# Fitting an antibody to a helix-turn-helix protein

A phenylalanine sits on a helix of the target, a helix-turn-helix type 11 domain-containing protein from Psychrobacter, between an aromatic patch and a second helix rich in arginine and lysine. An antibody Fv spans both surfaces. All structures and binding effects described here come from calculation, not experiment.

Target sequence: MGKSLNLNRSTKSPLDNFYTIFAAVRGSNGITTAGIESLTKLNRRTIERHVKRMVQEGLISCIPRRPSGYIYQIKSEE

Starting antibody: VH: EVQLVESGGGLVQPGGSLRLSCAASGFTIDEYEMSWVRQAPGKGLEWVATIIYIAGKTYYLDSVKGRFTISRDSSKNTLYLQMNSLRAEDTAVYYCAPLIDFYFAYWGQGTLVTVSS VL: DIQMTQSPSSLSASVGDRVTITCKASQNIDDELAWYQQKPGKAPKTLIYLASNLYTGVPSRFSGSGSGTDFTLTISSLQPEDFATYFCLQTSNYPLTFGQGTKVEIK

Predicted starting complex, target first:
Amino acid sequence: MGKSLNLNRSTKSPLDNFYTIFAAVRGSNGITTAGIESLTKLNRRTIERHVKRMVQEGLISCIPRRPSGYIYQIKSEE
Amino acid sequence: EVQLVESGGGLVQPGGSLRLSCAASGFTIDEYEMSWVRQAPGKGLEWVATIIYIAGKTYYLDSVKGRFTISRDSSKNTLYLQMNSLRAEDTAVYYCAPLIDFYFAYWGQGTLVTVSS
Amino acid sequence: DIQMTQSPSSLSASVGDRVTITCKASQNIDDELAWYQQKPGKAPKTLIYLASNLYTGVPSRFSGSGSGTDFTLTISSLQPEDFATYFCLQTSNYPLTFGQGTKVEIK
Repeated sequence: MGKSLNLNRSTKSPLDNFYTIFAAVRGSNGITTAGIESLTKLNRRTIERHVKRMVQEGLISCIPRRPSGYIYQIKSEE
Repeated sequence: EVQLVESGGGLVQPGGSLRLSCAASGFTIDEYEMSWVRQAPGKGLEWVATIIYIAGKTYYLDSVKGRFTISRDSSKNTLYLQMNSLRAEDTAVYYCAPLIDFYFAYWGQGTLVTVSS
Repeated sequence: DIQMTQSPSSLSASVGDRVTITCKASQNIDDELAWYQQKPGKAPKTLIYLASNLYTGVPSRFSGSGSGTDFTLTISSLQPEDFATYFCLQTSNYPLTFGQGTKVEIK
């Protein structure tokens, strides 16, 4: 059992949300925000903040999909 | 209970080296973004470095790139900052803190680094 | 890099006063801003996260507002324990950057 931190006493955060979301993306073959929400049970806005940062930092890619939305996946190393 | 205890600070001459440690308890450092933040005496706060273990990524303040290295030892649940080629402007109290959901929730007590002839 | 301009740099106030401190970001940071309180010789303490959310255990006289580039920390009725230095922090982009701080002194 990994010890879960309650770093904000008003919210449940059993694991670091960044790590949880990154793992969901890494463990998928391309995933939408809705897919991440289903796997992680995190709220949409939290997921959106973290994936935006991950894309900005070059950790994941954001690929448009038709007719709308995005697929996120781990950025290839080469 | 979350605790962060920084150590390894001291007096060092310009060009010298120090390694700071941050011993963490109450959580596993490999599961969080870990950062160093410094504060020169009488001055404001300045972010120095972050390690994101799960992504294999590190980030540095431009003025410390190539001189400082952030790392960790999972078996000791300890974060490190290796500081080489120290300059007078590196004089500060150094804090370690996890960056969680876009803020630093916990801070250690700090360890003082003084770079002086 | 994102510059955080905090104002004022210092202020004098009396117990019971309403105090307002501002931070301006040089570019949009959405709501990815936190506020910290620091007393001499101590590590910073979290007050507000994600611009407007009160950290647990922080008195309700503290509040945060704003989004985009303009952010405000308000203390509705200053108490003796609130004399400290206050910092904002943007966490939208690396490098992470703090405002220069606002020292709140007793009048």

Numbering is sequential along each chain. Antibody residues are marked VH or VL, and unmarked residues belong to the target. The phenylalanine is F18, with Y19 and F22 nearby, while the basic helix carries R45, R49, H50, K52 and R53. Each variant is compared with the parent sequence, the best design up to that point.

## CDR-H2 and the aromatic patch

The first variant combines VH F27→L in CDR-H1 with VH Y53→G and VH A55→K in CDR-H2. VH F27 has no steady contact, VH Y53 forms a backbone hydrogen bond with Y19, and VH A55 rests against F22 and L59. The variant underperforms badly in silico and cannot be placed reliably on the target. Lysine may fit the nonpolar patch poorly, or glycine may loosen the loop.

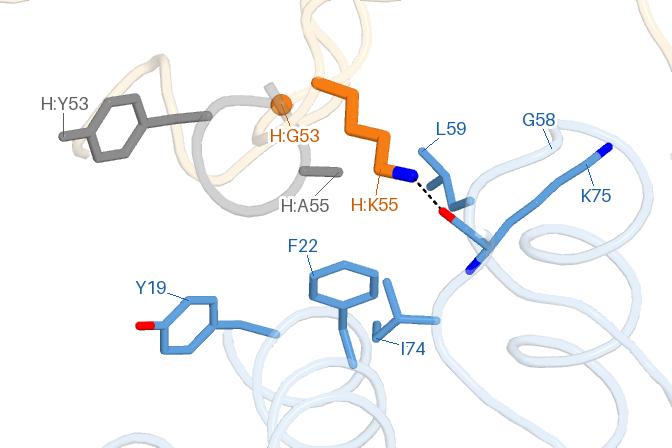
VH A55→K and VH Y53→G are shown near Y19, F22 and L59, with old side chains gray, new ones orange and target residues blue. These views use one predicted model apiece and draw its polar contacts as dashes; only those that persist from model to model count as bonds in the text.

VH I54→F replaces a residue touching Y19, F22 and R26, while VL N93→Q lengthens a CDR-L3 hydrogen-bond partner of Q56. The pair is expected to enhance affinity and becomes the parent sequence. In a shifted pose, VH F54 meets F18, Y19 and F22 and forms a backbone hydrogen bond with R26, although its neighbors lose their backbone bonds to Y19. VL Q93 still bonds to Q56, so a ring nestling among the target's rings is the likelier source of the gain.

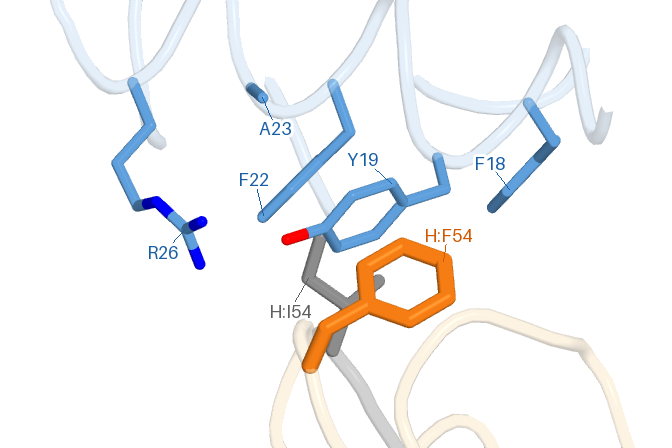
VH I54→F is shown with F18, Y19, F22 and R26.

## The acidic residues of VH and their surroundings

The next variant carries VH E31→D, VH E33→L and VH D101→L. In CDR-H1, VH E31 touches Y19, and VH E33 touches F18 while forming a salt bridge with R53. In CDR-H3, VH D101 hydrogen-bonds to N17 and H50. Predicted affinity falls sharply, and no dependable pose emerges. Removing two carboxylates together may leave too few partners for the target's polar groups.

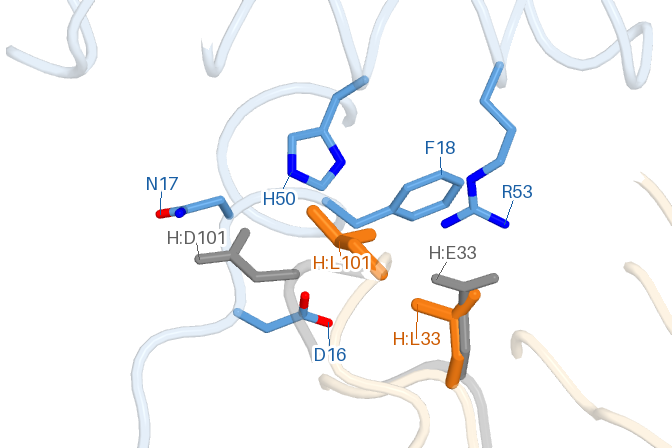
VH D101→L and VH E33→L, laid onto the parent's pose, are shown with N17, F18, H50 and R53.

VH E33→L, at the contact with F18 and R53, now comes with VL T91→N and VL Q93→G. VL T91 only grazes R53, and VL Q93 bonds to Q56. This variant outperforms in silico and is carried forward. VH L33 keeps the F18 contact, VL N91 hydrogen-bonds to R53 through both backbone and side chain, and VL G93 merely brushes R53 and Q56. Leucine plausibly suits the aromatic ring while asparagine takes over R53. The salt bridge is evidently dispensable here, which casts suspicion on VH D101→L in the previous variant.

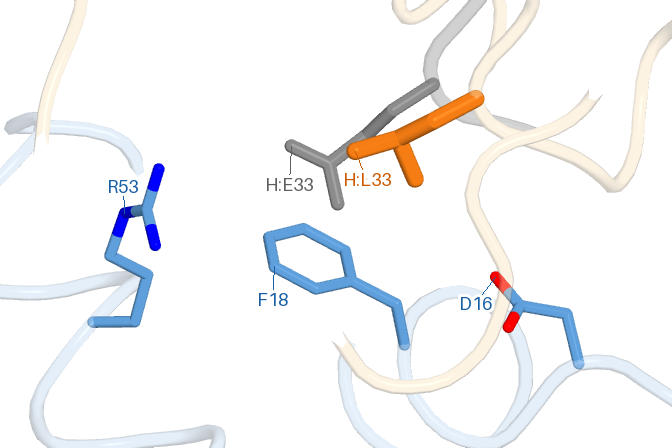
VH E33→L is shown with D16, F18 and R53.

VH D101→E lengthens the partner of N17 and H50. It is joined by VH F27→Y, which has no steady contact to lose, and VL L96→S, at a residue that grazes R53. The combination is expected to reduce affinity. VH E101 keeps the same partners, VH Y27 finds none, and VL S96 loses touch with R53. These contacts explain little, though the longer acid may fit less comfortably.

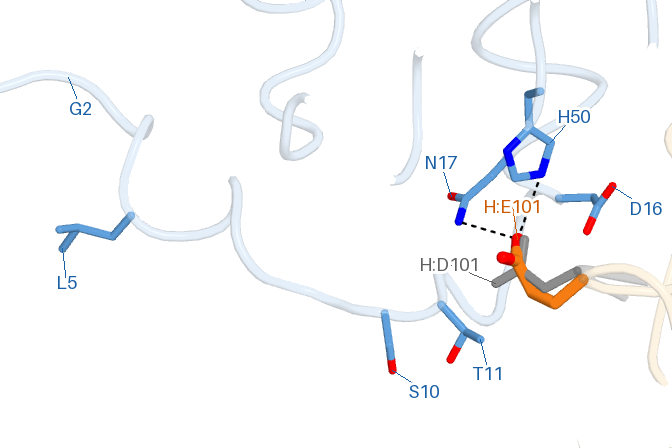
VH D101→E is shown with D16, N17 and H50.

## Around the rim of the site

VH E31→A, VH K57→R and VL S92→D alter residues that respectively touch Y19, touch L59 and form a backbone hydrogen bond with Q56. Predicted affinity is about the same, and the parent sequence stays. The pose shifts: VH A31 meets L15 and the D16 backbone, VH R57 bonds to the backbone of E57 and G58, and VL D92 forms a salt bridge with K52. VL D31 loses its bridge to R49, which may offset the gains.

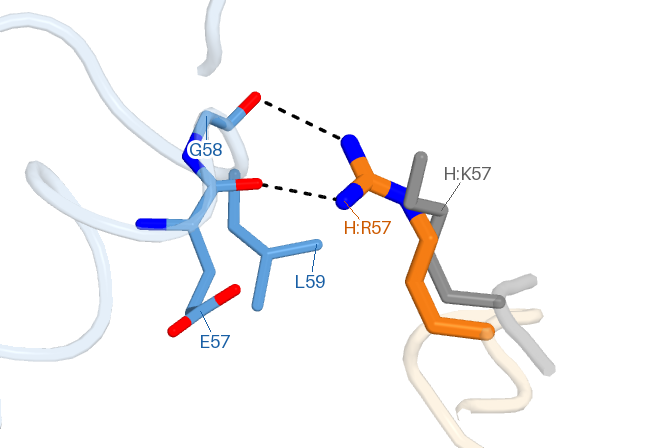
VH K57→R is shown with E57, G58 and L59.

VL Y94→D replaces a CDR-L3 ring lying against E57, together with VH F27→L and VL N53→M at positions without steady contacts. In silico, the variant underperforms. VH L27 brushes S13 and P14, and VL M53 finds no partner. VL D94 puts a negative charge beside E57, so repulsion and the missing ring are likely costs.

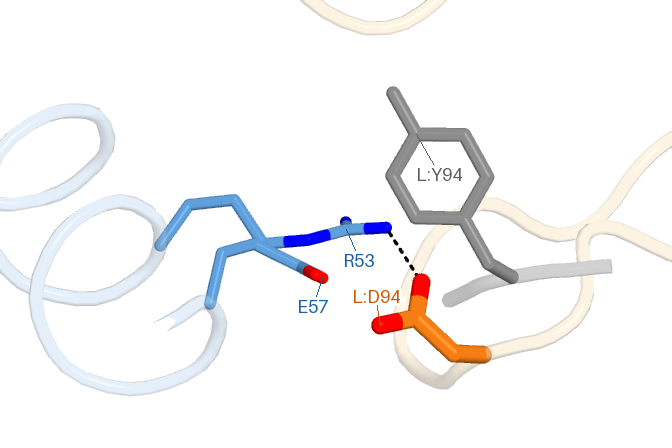
VL Y94→D is shown with R53 and E57.

## CDR-H3, CDR-L3 and the basic helix

VL N91→Y and VL L96→R change a hydrogen-bond partner of R53 and a residue grazing it, while VH L99→T changes one grazing D16. Together they are expected to reduce affinity greatly. In the altered pose, VL Y91 keeps only the backbone bond, VL R96 brings a positive charge close to R53, and VH T99 makes no steady contact. R53 thus loses a polar partner and gains a like charge, probably a costly exchange.

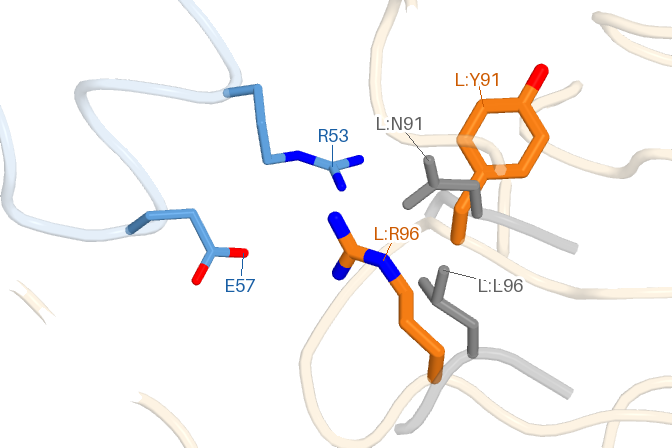
VL N91→Y and VL L96→R are shown with R53 and E57.

VH D101→H replaces the acid bonded to N17 and H50, alongside VH F27→H and VL N53→D, where neither old residue steadily touches the target. The computed result is far below the parent sequence. VH H101 abandons N17 and lies against F18, H50 and R53, bonding to the last, while VH F102 loses its R53 contact. The other new residues find no partners. Histidine seems to disrupt the arrangement that aspartate supports.

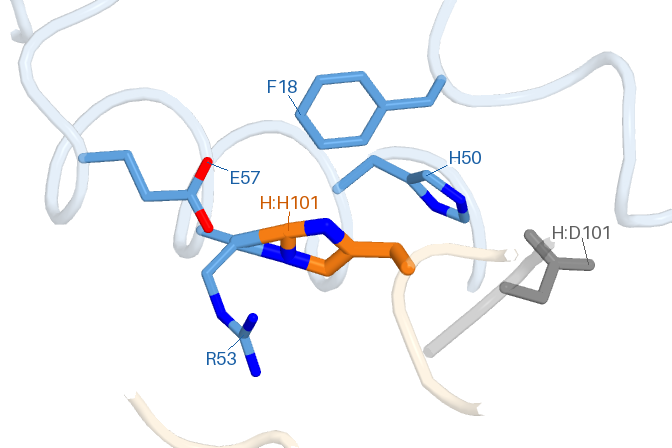
VH D101→H is shown with F18, H50, R53 and E57, the parent antibody laid onto the new pose.

VH F102→W enlarges the CDR-H3 ring that rests on R49, H50 and R53, and VH Y59→R replaces a CDR-H2 residue in light contact with E57 and L59. This pair underperforms in silico. VH W102 keeps the same neighbors and VH R59 gains a salt bridge with E57, so the contacts do not account for the decline. The pose shifts, perhaps to accommodate the larger ring.

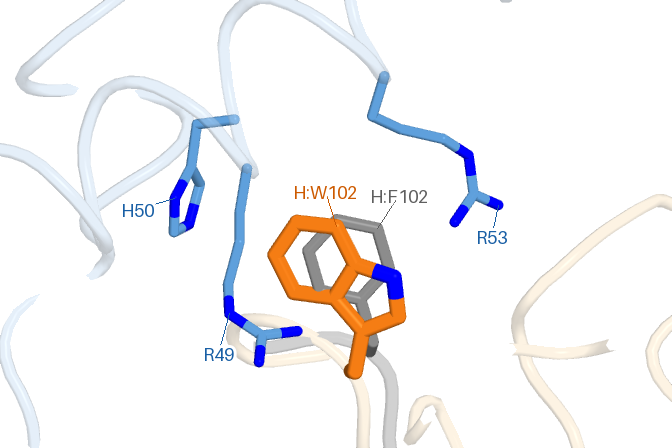
VH F102→W is shown with R49, H50 and R53.

## The flanking loops

VH E31→D shortens the residue on Y19, VL D31→N neutralizes a CDR-L1 salt-bridge partner of R49, and VL S92→D alters the backbone partner of Q56. The variant is expected to leave affinity essentially unchanged and is not kept. As the pose moves, VH D31 touches L15 and Y19, VL N31 loses contact, and VL D92 only skims R53 and Q56. New contacts from VH I52 and VH F102 to F18 may compensate.

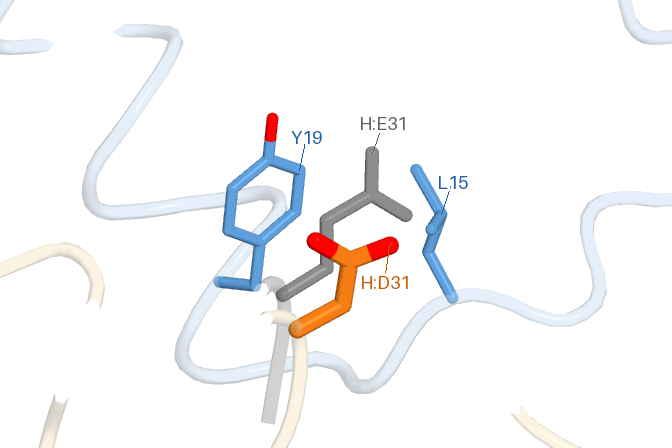
VH E31→D is shown with L15 and Y19.

VL Y94→G removes the ring beside E57, accompanied by VL N53→F and VL T56→S, CDR-L2 positions with no steady contact. The changes are expected to reduce affinity. The pose shifts, and none of the new residues engages the target. Since glycine brings no charge, losing the tyrosine may be a cost in itself, here and with the earlier aspartate.

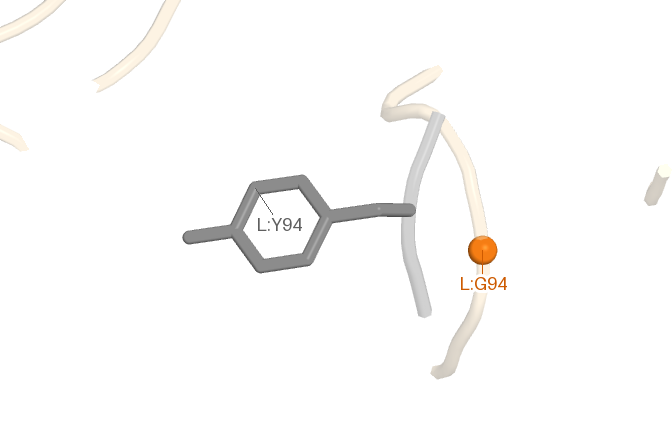
VL Y94→G is shown with the parent antibody laid onto the new pose, and no target residue is near enough to draw.

VH E31→A, at the Y19 contact, is next paired with VH A55→P, at the contact with F22 and L59. The variant performs on a par with the parent sequence in silico and is set aside. VH A31 moves to L15 and the D16 backbone, and VH P55 keeps only F22. VH F54 leaves F18 as VH I52 reaches it, suggesting an even trade.

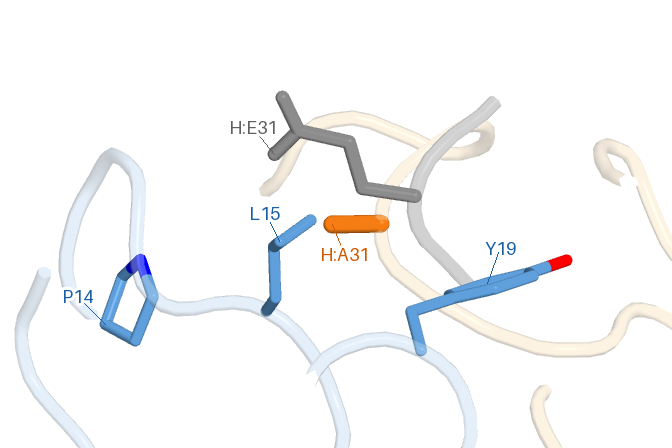
VH E31→A is shown with P14, L15 and Y19, the parent antibody laid onto the new pose.

## The contacts around R49 and H50

VH D101→Y and VL D31→V replace the acid bonded to N17 and H50 and the acid bridging to R49. VL N53→R adds a charge where there is no steady contact. A large loss of affinity is predicted, with no trustworthy pose. Neutralizing VL D31 was tolerated earlier, which points toward the bulky tyrosine or the extra positive charge facing a basic target.

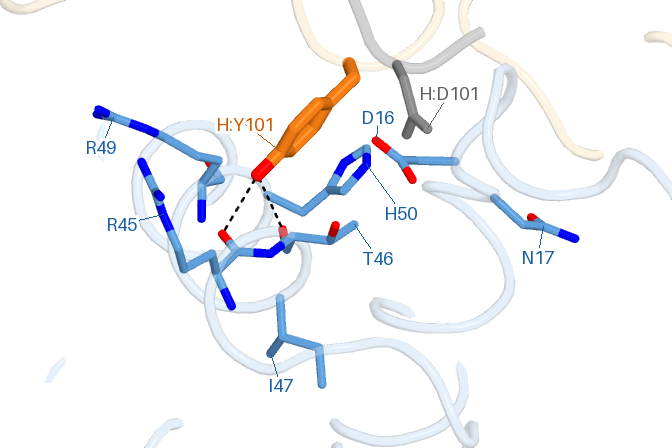
VH D101→Y is shown with D16, N17, R49 and H50.

VH F102→Y adds a hydroxyl to the ring on R49, H50 and R53. With it come VL N91→T, at the partner of R53, and VH A55→P, beside F22 and L59. The variant underperforms in silico. In a shifted pose, VH Y102 and VL D31 both lose R49, VL T91 keeps only its backbone bond to R53, and VH P55 touches F22 alone. Proline was tolerated before, so a looser hold on the basic helix is the likelier cause.

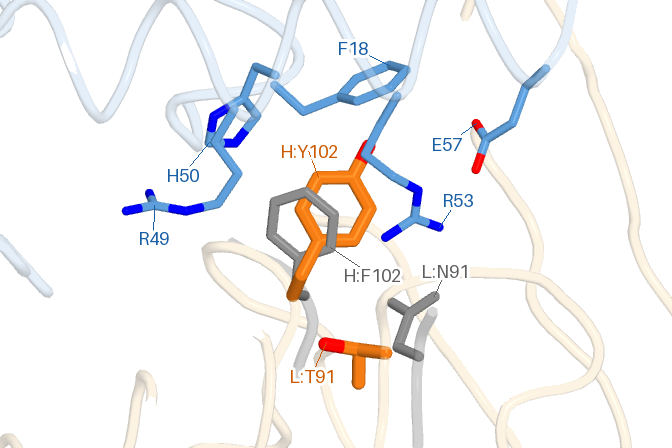
VH F102→Y and VL N91→T are shown with F18, R49, H50 and R53.

## The periphery and the framework

VH E31→A and VL S92→D, at the contacts with Y19 and Q56, are combined with VL Y49→H, a framework position without steady contact. This set is expected to enhance affinity and becomes the parent sequence. VH A31 stays on Y19, and VL D92 forms backbone hydrogen bonds with R53 and Q56. The pose shifts, bringing VH I52 and VH F102 onto F18 and giving VH D101 a backbone bond to R49. VL D31 loses its R49 bridge, and VL N91 its side-chain bond to R53. The first two changes were neutral alongside VH K57→R, so VL H49 may help indirectly, though it makes no steady contact itself.

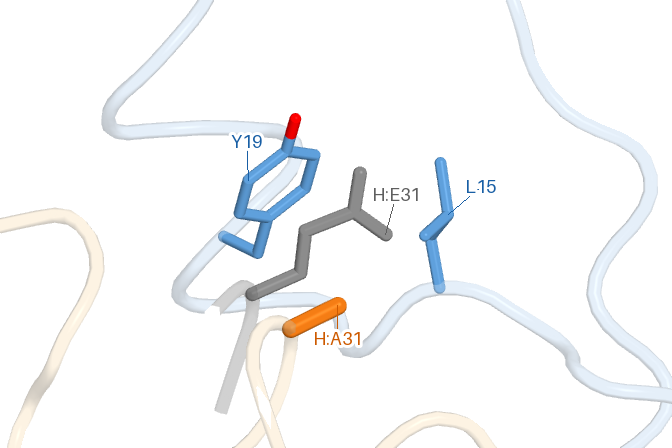
VH E31→A is shown with L15 and Y19.

VH Y53→F in CDR-H2 and VL P95→R in CDR-L3 change residues with no steady target contact in this parent sequence. They are expected to reduce affinity. Neither new residue finds a partner, but the pose moves and VH F54 loses its backbone bond to R26. Replacing the proline or removing the hydroxyl may disturb the shape of a loop.

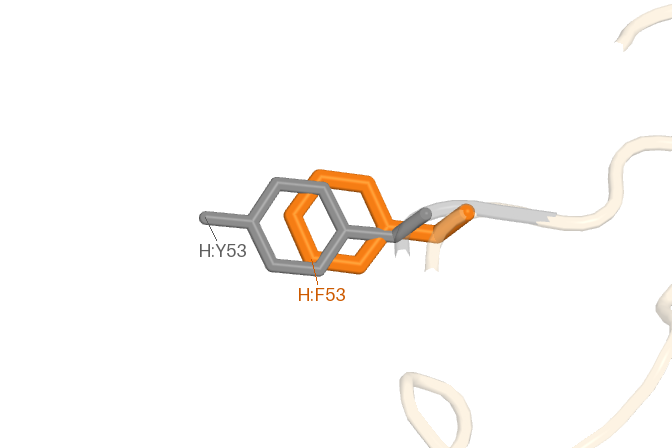
VH Y53→F is shown with no target residue near enough to draw.

## What the target asks of a binder

The best design carries VH E31→A, VH E33→L, VH I54→F, VL Y49→H, VL T91→N, VL S92→D and VL N93→G. It far outperforms the starting antibody in silico, and its interface is predicted with confidence.

Final antibody: VH: EVQLVESGGGLVQPGGSLRLSCAASGFTIDAYLMSWVRQAPGKGLEWVATIIYFAGKTYYLDSVKGRFTISRDSSKNTLYLQMNSLRAEDTAVYYCAPLIDFYFAYWGQGTLVTVSS VL: DIQMTQSPSSLSASVGDRVTITCKASQNIDDELAWYQQKPGKAPKTLIHLASNLYTGVPSRFSGSGSGTDFTLTISSLQPEDFATYFCLQNDGYPLTFGQGTKVEIK

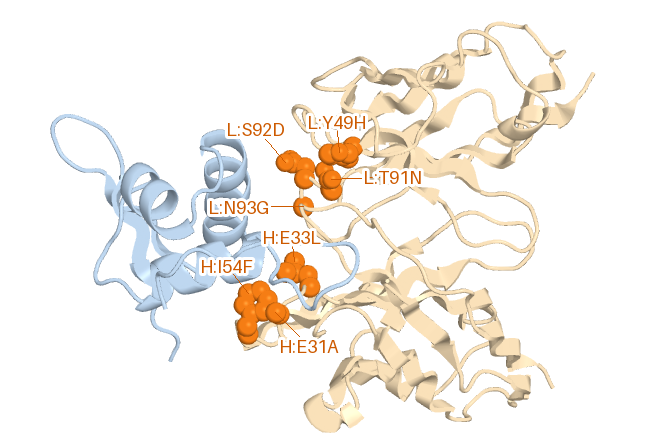
The whole final complex is shown with the target pale blue, the antibody pale orange and side chains that differ from the start as orange spheres.

Because the changes come in groups, individual preferences remain inferences. The predictions favor a nonpolar collar around F18, built from VH L33, VH I52, VH F54 and VH F102. VH F54 extends it across Y19 and F22, with a small residue at VH 55 beside F22 and L59.

At N17 and H50, the predictions favor aspartate at VH 101: every variant replacing it underperforms, severely so when the acid is lost. The basic helix is best met by phenylalanine at VH 102, the CDR-L1 acids VL D30, VL D31 and VL E32, and hydrogen bonds from VL N91 and VL D92. VL Y94 supplies a ring against E57.

The predictions argue against a positive charge beside R53, a negative charge at VL 94 and larger rings at VH 102. They also counsel care with loop residues that touch nothing, and against assuming that an extra salt bridge makes a better design.